Designing a minibinder for a HAD family phosphatase

The starting design is a 63-residue minibinder whose three helices and adjoining loops lie against a HAD family phosphatase from Eubacteriales.

Target: MKYKAVIFDLDGTLLDSMKVWEQVDRDFLLRRGLPFTRDYTEAVSAMSFGEASRYTVERFRLSETPEELIREWSAMVSEEYAHRIALKPGARECLRFLRARGIALGVATALSKDLYGPSLRNNGIYGLFGAFASVTETVRGKGFPDVYLLCAERLGVSPGSCLVFEDVLPGLRGAKAAGMDAVGVYDAGSGLSEEDARSVADGYVRSLAEVTEPEFFNRFL

Starting design: DRRRRLRRRALRRAAPRARQNFPPDDPELQAFERALDAGDDRAALRYLRRLFRGQFRLLEPDD

Co-folded model of the target and the binder:
Amino acid sequence: MKYKAVIFDLDGTLLDSMKVWEQVDRDFLLRRGLPFTRDYTEAVSAMSFGEASRYTVERFRLSETPEELIREWSAMVSEEYAHRIALKPGARECLRFLRARGIALGVATALSKDLYGPSLRNNGIYGLFGAFASVTETVRGKGFPDVYLLCAERLGVSPGSCLVFEDVLPGLRGAKAAGMDAVGVYDAGSGLSEEDARSVADGYVRSLAEVTEPEFFNRFL
Amino acid sequence: DRRRRLRRRALRRAAPRARQNFPPDDPELQAFERALDAGDDRAALRYLRRLFRGQFRLLEPDD
């Protein structure tokens, strides 16, 4: 086989999770009878937890402290990952197909282990992976090769033997910088176009279900 | 106006974090920084969202 390993991103690639913060924000405000609006969403999109919590307290004149908001938001996000976020269509079938062909599986993610661990266990796929690497373990984020190289190292394979699936241009660039082949994955939340993906990466799929189809695996596998 | 000032401050504070996550020659990072320098907060926000896709809060909480 051409590749000894395949490395997957999580949010927007294996996990149908791109709406999680919109869901948390909506539920948080709705439970207080407060309006959920586009200008609120746009404002907090550039903010850290601390900044967003202070902004939200001030905007709605809440009696809660920013620390209380952060705790509530963190609990709500943890619940979403642990119990509600599902796999994207075709993801489980893709993983099983690759394992059946003797290809090692890895994860390269921006999520902390506290979030990805419960999510992958709830979806019944945690045990399929031979290695996990998170940007919480690297100095630099996914626009750099670091997390992909760490995953390959933990899998015990050379970067040149790896194929990466990612749903955003910076992740595709990071994988290519690691010396790996990369395939872009469509996600409604990320909006990655085929044209943009092919300008950086080696291929593009609208669904991971395509990995099991002859056109894909004859070309890449 | 106060909300606008808070948003602009948040965008400026996001710039060092974006540089930590993306190489200086990344086209989306460069576009973000140009928009920020031009004072075009809506464009800067749009490029920042493309870089992080609304998951910025998961990467680094404020001290």

Helices 1 and 3 meet around target Ala46, the loop after helix 1 rests on target Gly143 and Phe144, and the tail reaches target Met18 and Trp21. All structures and effects on binding are computed, not measured. Each design is built from and compared with the reference, the best design so far.

1. Problem: Binder Glu28, in helix 2, forms a salt bridge with target Arg173. What does glycine in its place do? Solution: The calculation has no clear preference, so the reference stays. Gly28 makes no lasting contact, suggesting that this bridge is dispensable, perhaps because binder Asp26 also pairs with that arginine.

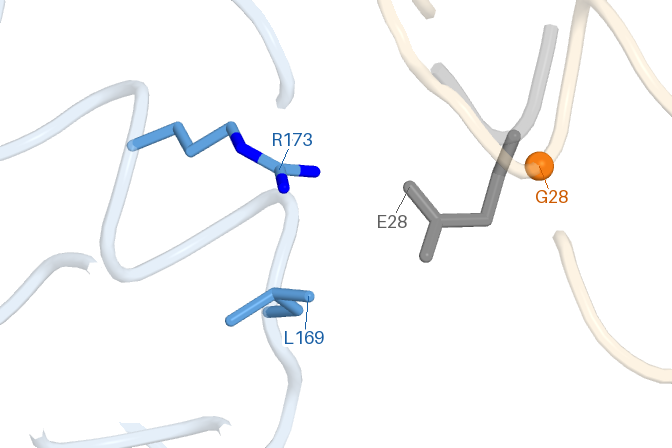
Glycine (orange) in place of Glu28 (gray), with target Leu169 and Arg173 in blue. Each close-up shows one of several predicted models, with close polar atoms joined by dashes; only those that persist from model to model count as bonds in the text.

2. Problem: In the binder's first loop, Phe22 touches target Gly143 and Pro170, and Pro23 touches Gly143 and Phe144. How does leucine in place of each fare? Solution: The pair is disfavored by the calculation. Both leucines lose target Gly143 while keeping their other partners. The rings may fit this surface better, though neither substitution can be blamed alone here.

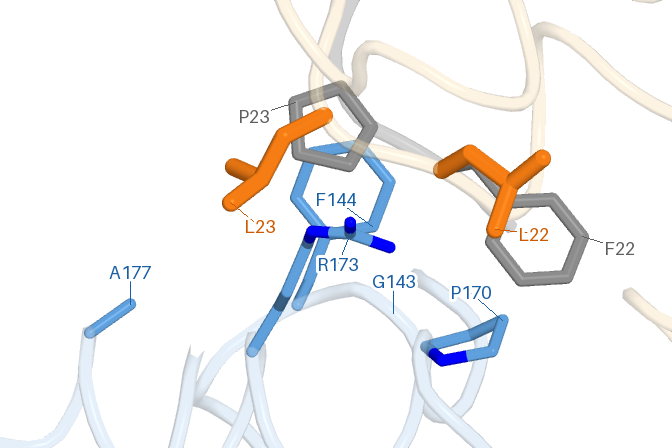
Leucines in place of Phe22 and Pro23, with target Gly143, Phe144 and Pro170.

3. Problem: Binder Arg49, in helix 3, hydrogen-bonds to target Ser45. The tail's Arg57 lies against target Trp21, Ser48 and Phe49 and pairs with Asp25. What follows from threonine in place of Arg49 and leucine in place of Arg57? Solution: The design is about level with the reference, which stays. Thr49 keeps the hydrogen bond, Leu57 only grazes target Ala110, and the binder shifts, possibly offsetting the lost bridge.

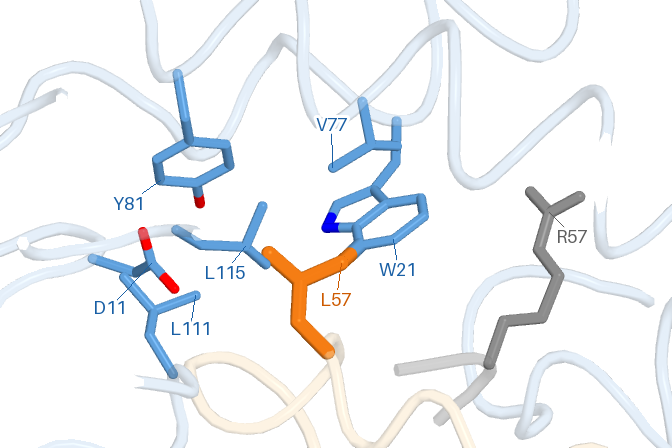
Leucine in place of Arg57, old binder overlaid on the new pose, with target Trp21, Tyr81 and Leu111.

4. Problem: Binder Gln20, in helix 1, hydrogen-bonds to the backbone of target Val139 and Gly141. What about lysine in its place, with glutamate in place of Arg57, the partner of target Asp25? Solution: The calculation is indifferent, and neither is kept. Both new residues merely brush the target as the binder repositions, so the old contacts appear replaceable.

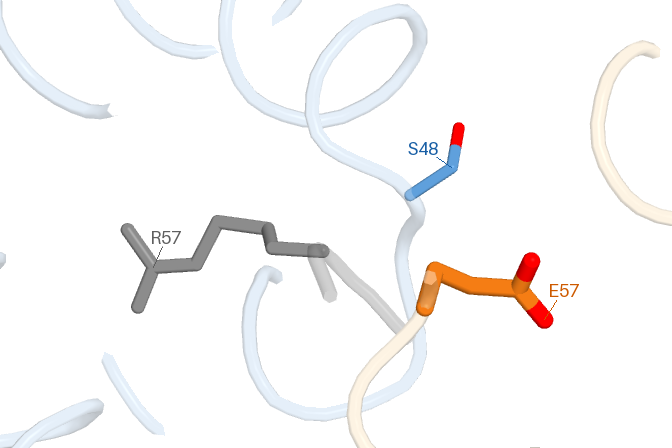
Glutamate in place of Arg57, old binder overlaid on the new pose, with target Ser48.

5. Problem: Binder Leu48, in helix 3, touches target Ala46, while the tail's Arg53 contacts target Met18 and Val168 and pairs with Asp167. How do phenylalanine in place of Leu48 and methionine in place of Arg53 fare? Solution: Little changes, and the reference stands. Phe48 adds target Ser45; Met53 loses target Asp167 but reaches Ser190. New packing may balance the missing charge pair.

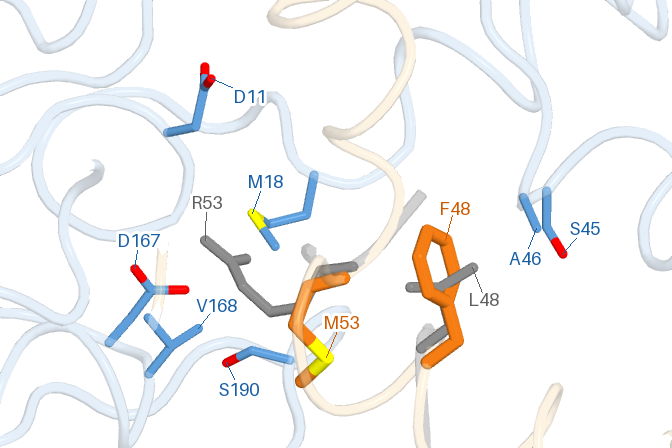
Phenylalanine in place of Leu48 and methionine in place of Arg53, with target Met18, Ala46 and Asp167.

6. Problem: Binder Ala10, in helix 1, sits against target Met47, and Asp26, in the first loop, pairs with target Arg173. What happens with tryptophan in place of Ala10 and arginine in place of Asp26? Solution: The calculation strongly disfavors this design. The binder cannot be placed reliably. Crowding at position 10 and charge repulsion at 26 are both plausible causes.

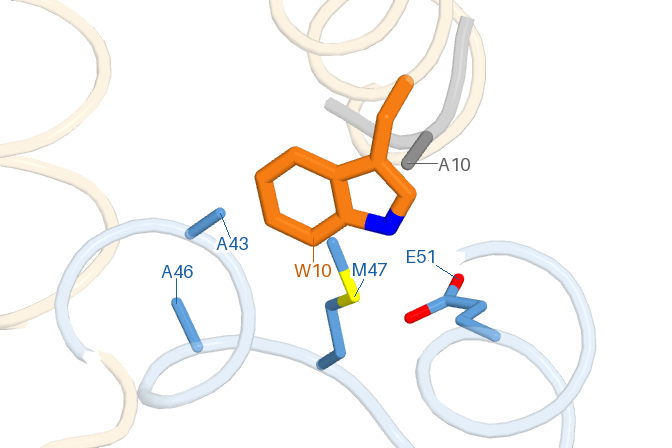
Tryptophan in place of Ala10, with target Ala46 and Met47.

7. Problem: Binder Pro23 rests on target Gly143 and Phe144. What does tryptophan in its place do? Solution: It is disfavored by the calculation. No dependable pose emerges, so contacts offer no explanation; the loop may need proline's compact, rigid ring.

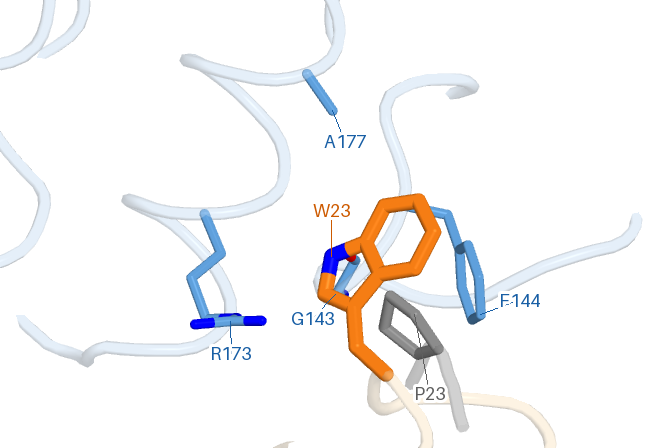
Tryptophan in place of Pro23, with target Gly143 and Phe144.

8. Problem: How does arginine in place of Ala10, beside target Met47, fare? Solution: The calculation disfavors it. Arg10 keeps that contact and reaches target Tyr55, but binder Leu6 loses that tyrosine and binder Leu11 loses target Ala46. A long side chain here probably unsettles helix 1.

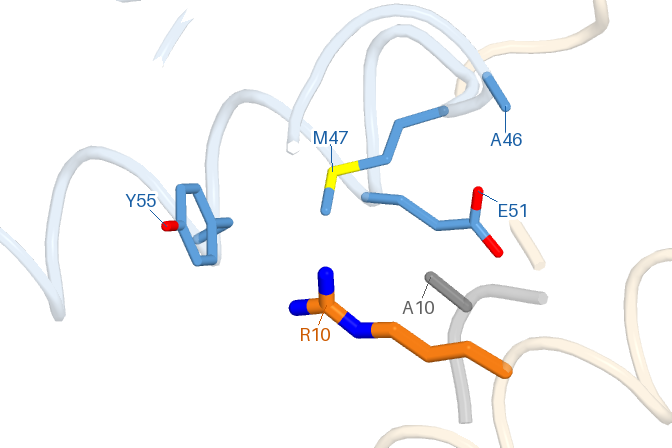
Arginine in place of Ala10, with target Met47 and Tyr55.

9. Problem: Binder Arg57 lies on target Trp21 and pairs with Asp25. What does valine in its place do? Solution: The result is roughly a tie, leaving the reference unchanged. The binder shifts and Val57 meets target Tyr81 and Leu111, so nonpolar packing may stand in for the salt bridge.

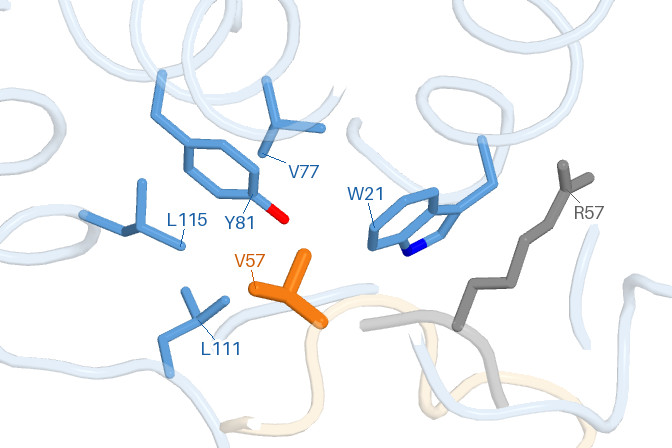
Valine in place of Arg57, old binder overlaid on the new pose, with target Tyr81 and Leu111.

10. Problem: Binder Leu6, in helix 1, touches target Tyr55, and binder Arg53 pairs with target Asp167. What about isoleucine in place of Leu6 and glycine in place of Arg53? Solution: Favored by the calculation, this design becomes the reference. Ile6 keeps its contact, while Gly53 hardly meets the target. Binder Arg7 gains a bridge to target Glu42, though binder Gln20 loses its hydrogen bonds. Glycine may let the tail settle differently, but either substitution could be responsible.

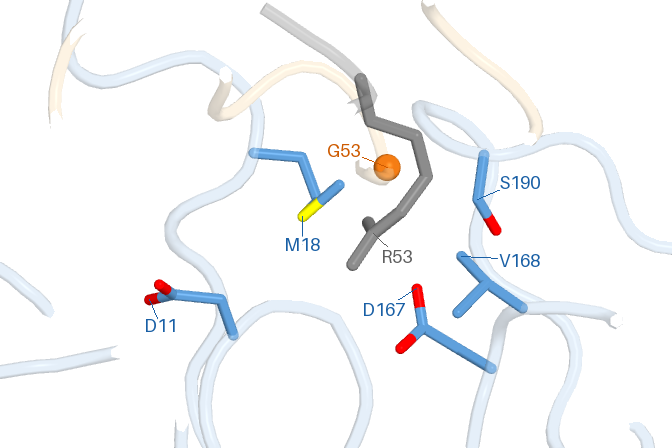
Glycine in place of Arg53, with target Met18, Asp167 and Val168.

11. Problem: Binder Ala10 now touches target Ala46 and Met47, and the tail's Leu58 touches target Trp21 and Tyr81. How do valine in place of Ala10 and alanine in place of Leu58 fare? Solution: They are heavily disfavored by the calculation. Val10 loses target Ala46, Ala58 loses target Tyr81, and binder Arg7's bridge disappears. Added bulk in the helix, reduced packing in the tail, or both may be the cause.

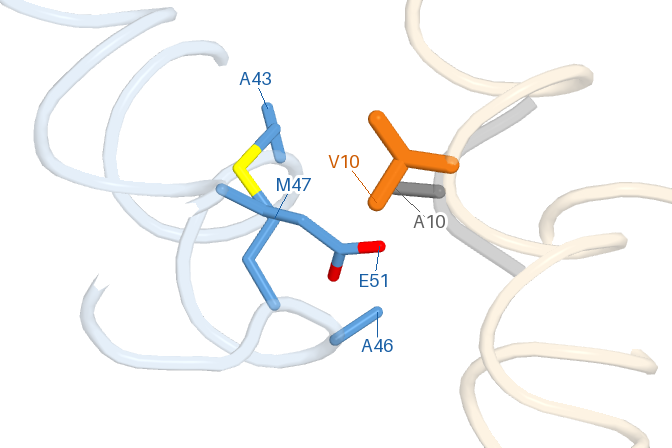
Valine in place of Ala10, with target Ala46 and Met47.

12. Problem: Binder Leu11, in helix 1, covers target Ala46, and binder Pro23 meets target Gly143 and Phe144. What follows from valine in place of Leu11 and threonine in place of Pro23? Solution: The calculation disfavors the pair by a wide margin. Placement becomes uncertain. Valine suits helices less well and threonine may loosen the loop, but their effects cannot be separated.

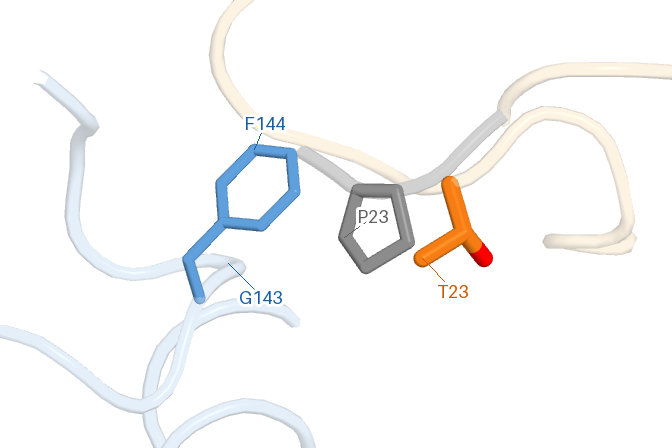
Threonine in place of Pro23, with target Gly143 and Phe144.

13. Problem: Pro61, near the binder's end, only skims target Ser48. What does glutamine in its place do? Solution: It is neither favored nor disfavored, and is not kept. Gln61 finds no stable partner, suggesting a peripheral position.

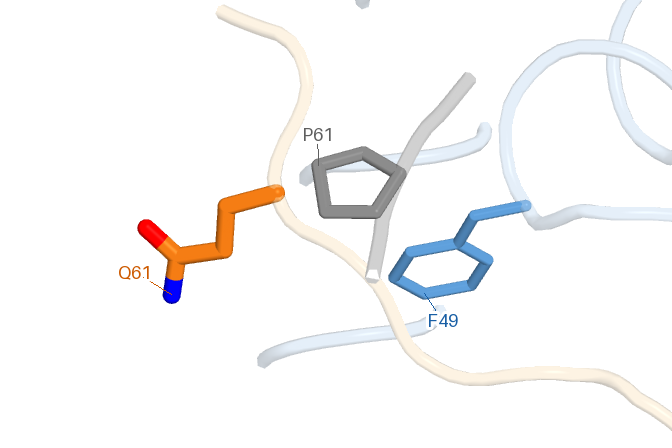
Glutamine in place of Pro61, with target Phe49.

14. Problem: Binder Phe22 touches target Gly143 and Pro170. The tail's Gln55 contacts target Asp11 and Met18 and hydrogen-bonds to Ser17's backbone. How does leucine in place of both Phe22 and Gln55 fare? Solution: The calculation favors this design, making it the reference. Leu22 keeps target Pro170, which binder Leu51 now also touches. Leu55 retains its packing without the hydrogen bond. Better nonpolar contact may explain the joint gain.

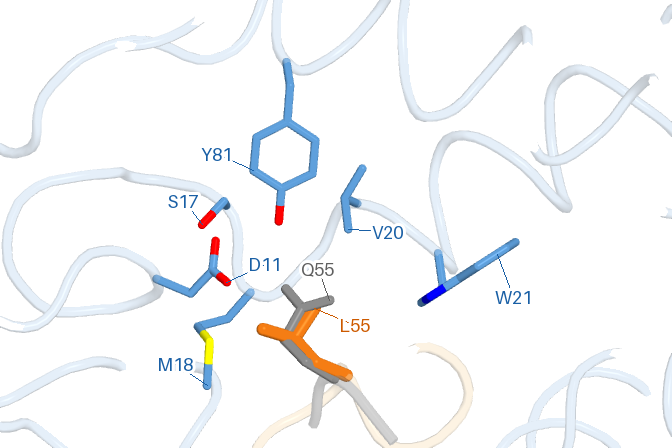
Leucine in place of Gln55, with target Asp11, Ser17 and Met18.

15. Problem: Binder Leu36, in helix 2, has no persistent target contact. What does valine in its place do? Solution: It is favored by the calculation and carried into the reference. Val36 also stays clear of the target, so contacts do not explain the gain.

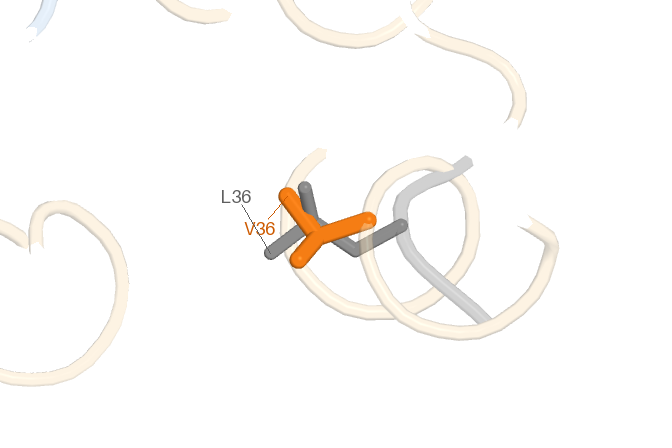
Valine in place of Leu36, with no target residue near enough to draw.

16. Problem: Binder Pro23 still rests on target Gly143 and Phe144. What does leucine in its place do alone? Solution: The calculation disfavors it, so proline stays. Leu23 keeps target Phe144 but loses Gly143, as in design 2, suggesting that proline's shape suits this spot.

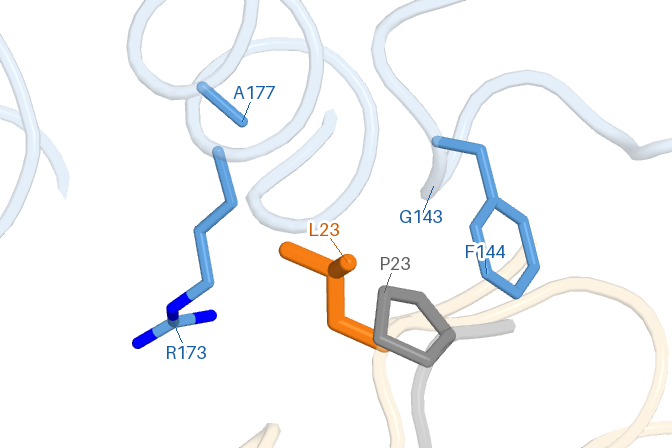
Leucine in place of Pro23, with target Gly143 and Phe144.

The best overall is design 15, carrying Ile6, Leu22, Val36, Gly53 and Leu55. The calculation strongly favors it over the start and predicts its interface with confidence.

Final design: DRRRRIRRRALRRAAPRARQNLPPDDPELQAFERAVDAGDDRAALRYLRRLFGGLFRLLEPDD

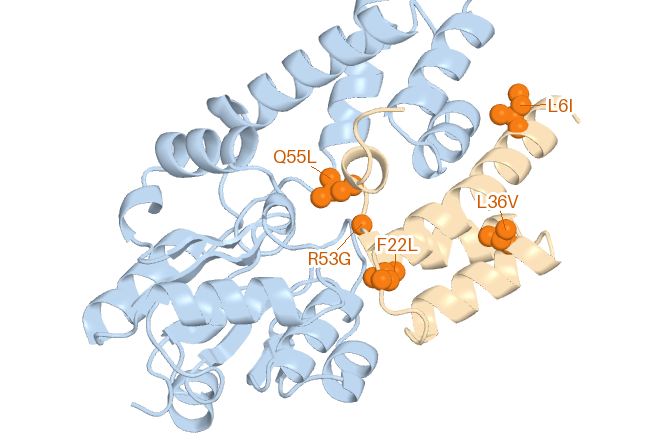
The final complex, target pale blue and binder pale orange, with side chains that differ from the start as orange spheres.

The predictions favor a binder whose helix 1 lies close against target Ala46, Met47 and Tyr55, with a small alanine at position 10 and nonpolar side chains at 6 and 11. They also favor proline at 23, against target Gly143 and Phe144. Binder leucines 22, 55 and 58 cover target Pro170, Met18 and Trp21 respectively, although the evidence for them, as for Ile6 and Gly53, comes from paired substitutions. Valine is preferred to leucine at 36, away from the interface.

Salt bridges accompany this packing, but those from binder positions 28, 53 and 57 appear dispensable. The changes to avoid are enlarging Ala10 and replacing Pro23: every design that does either is disfavored by the calculation.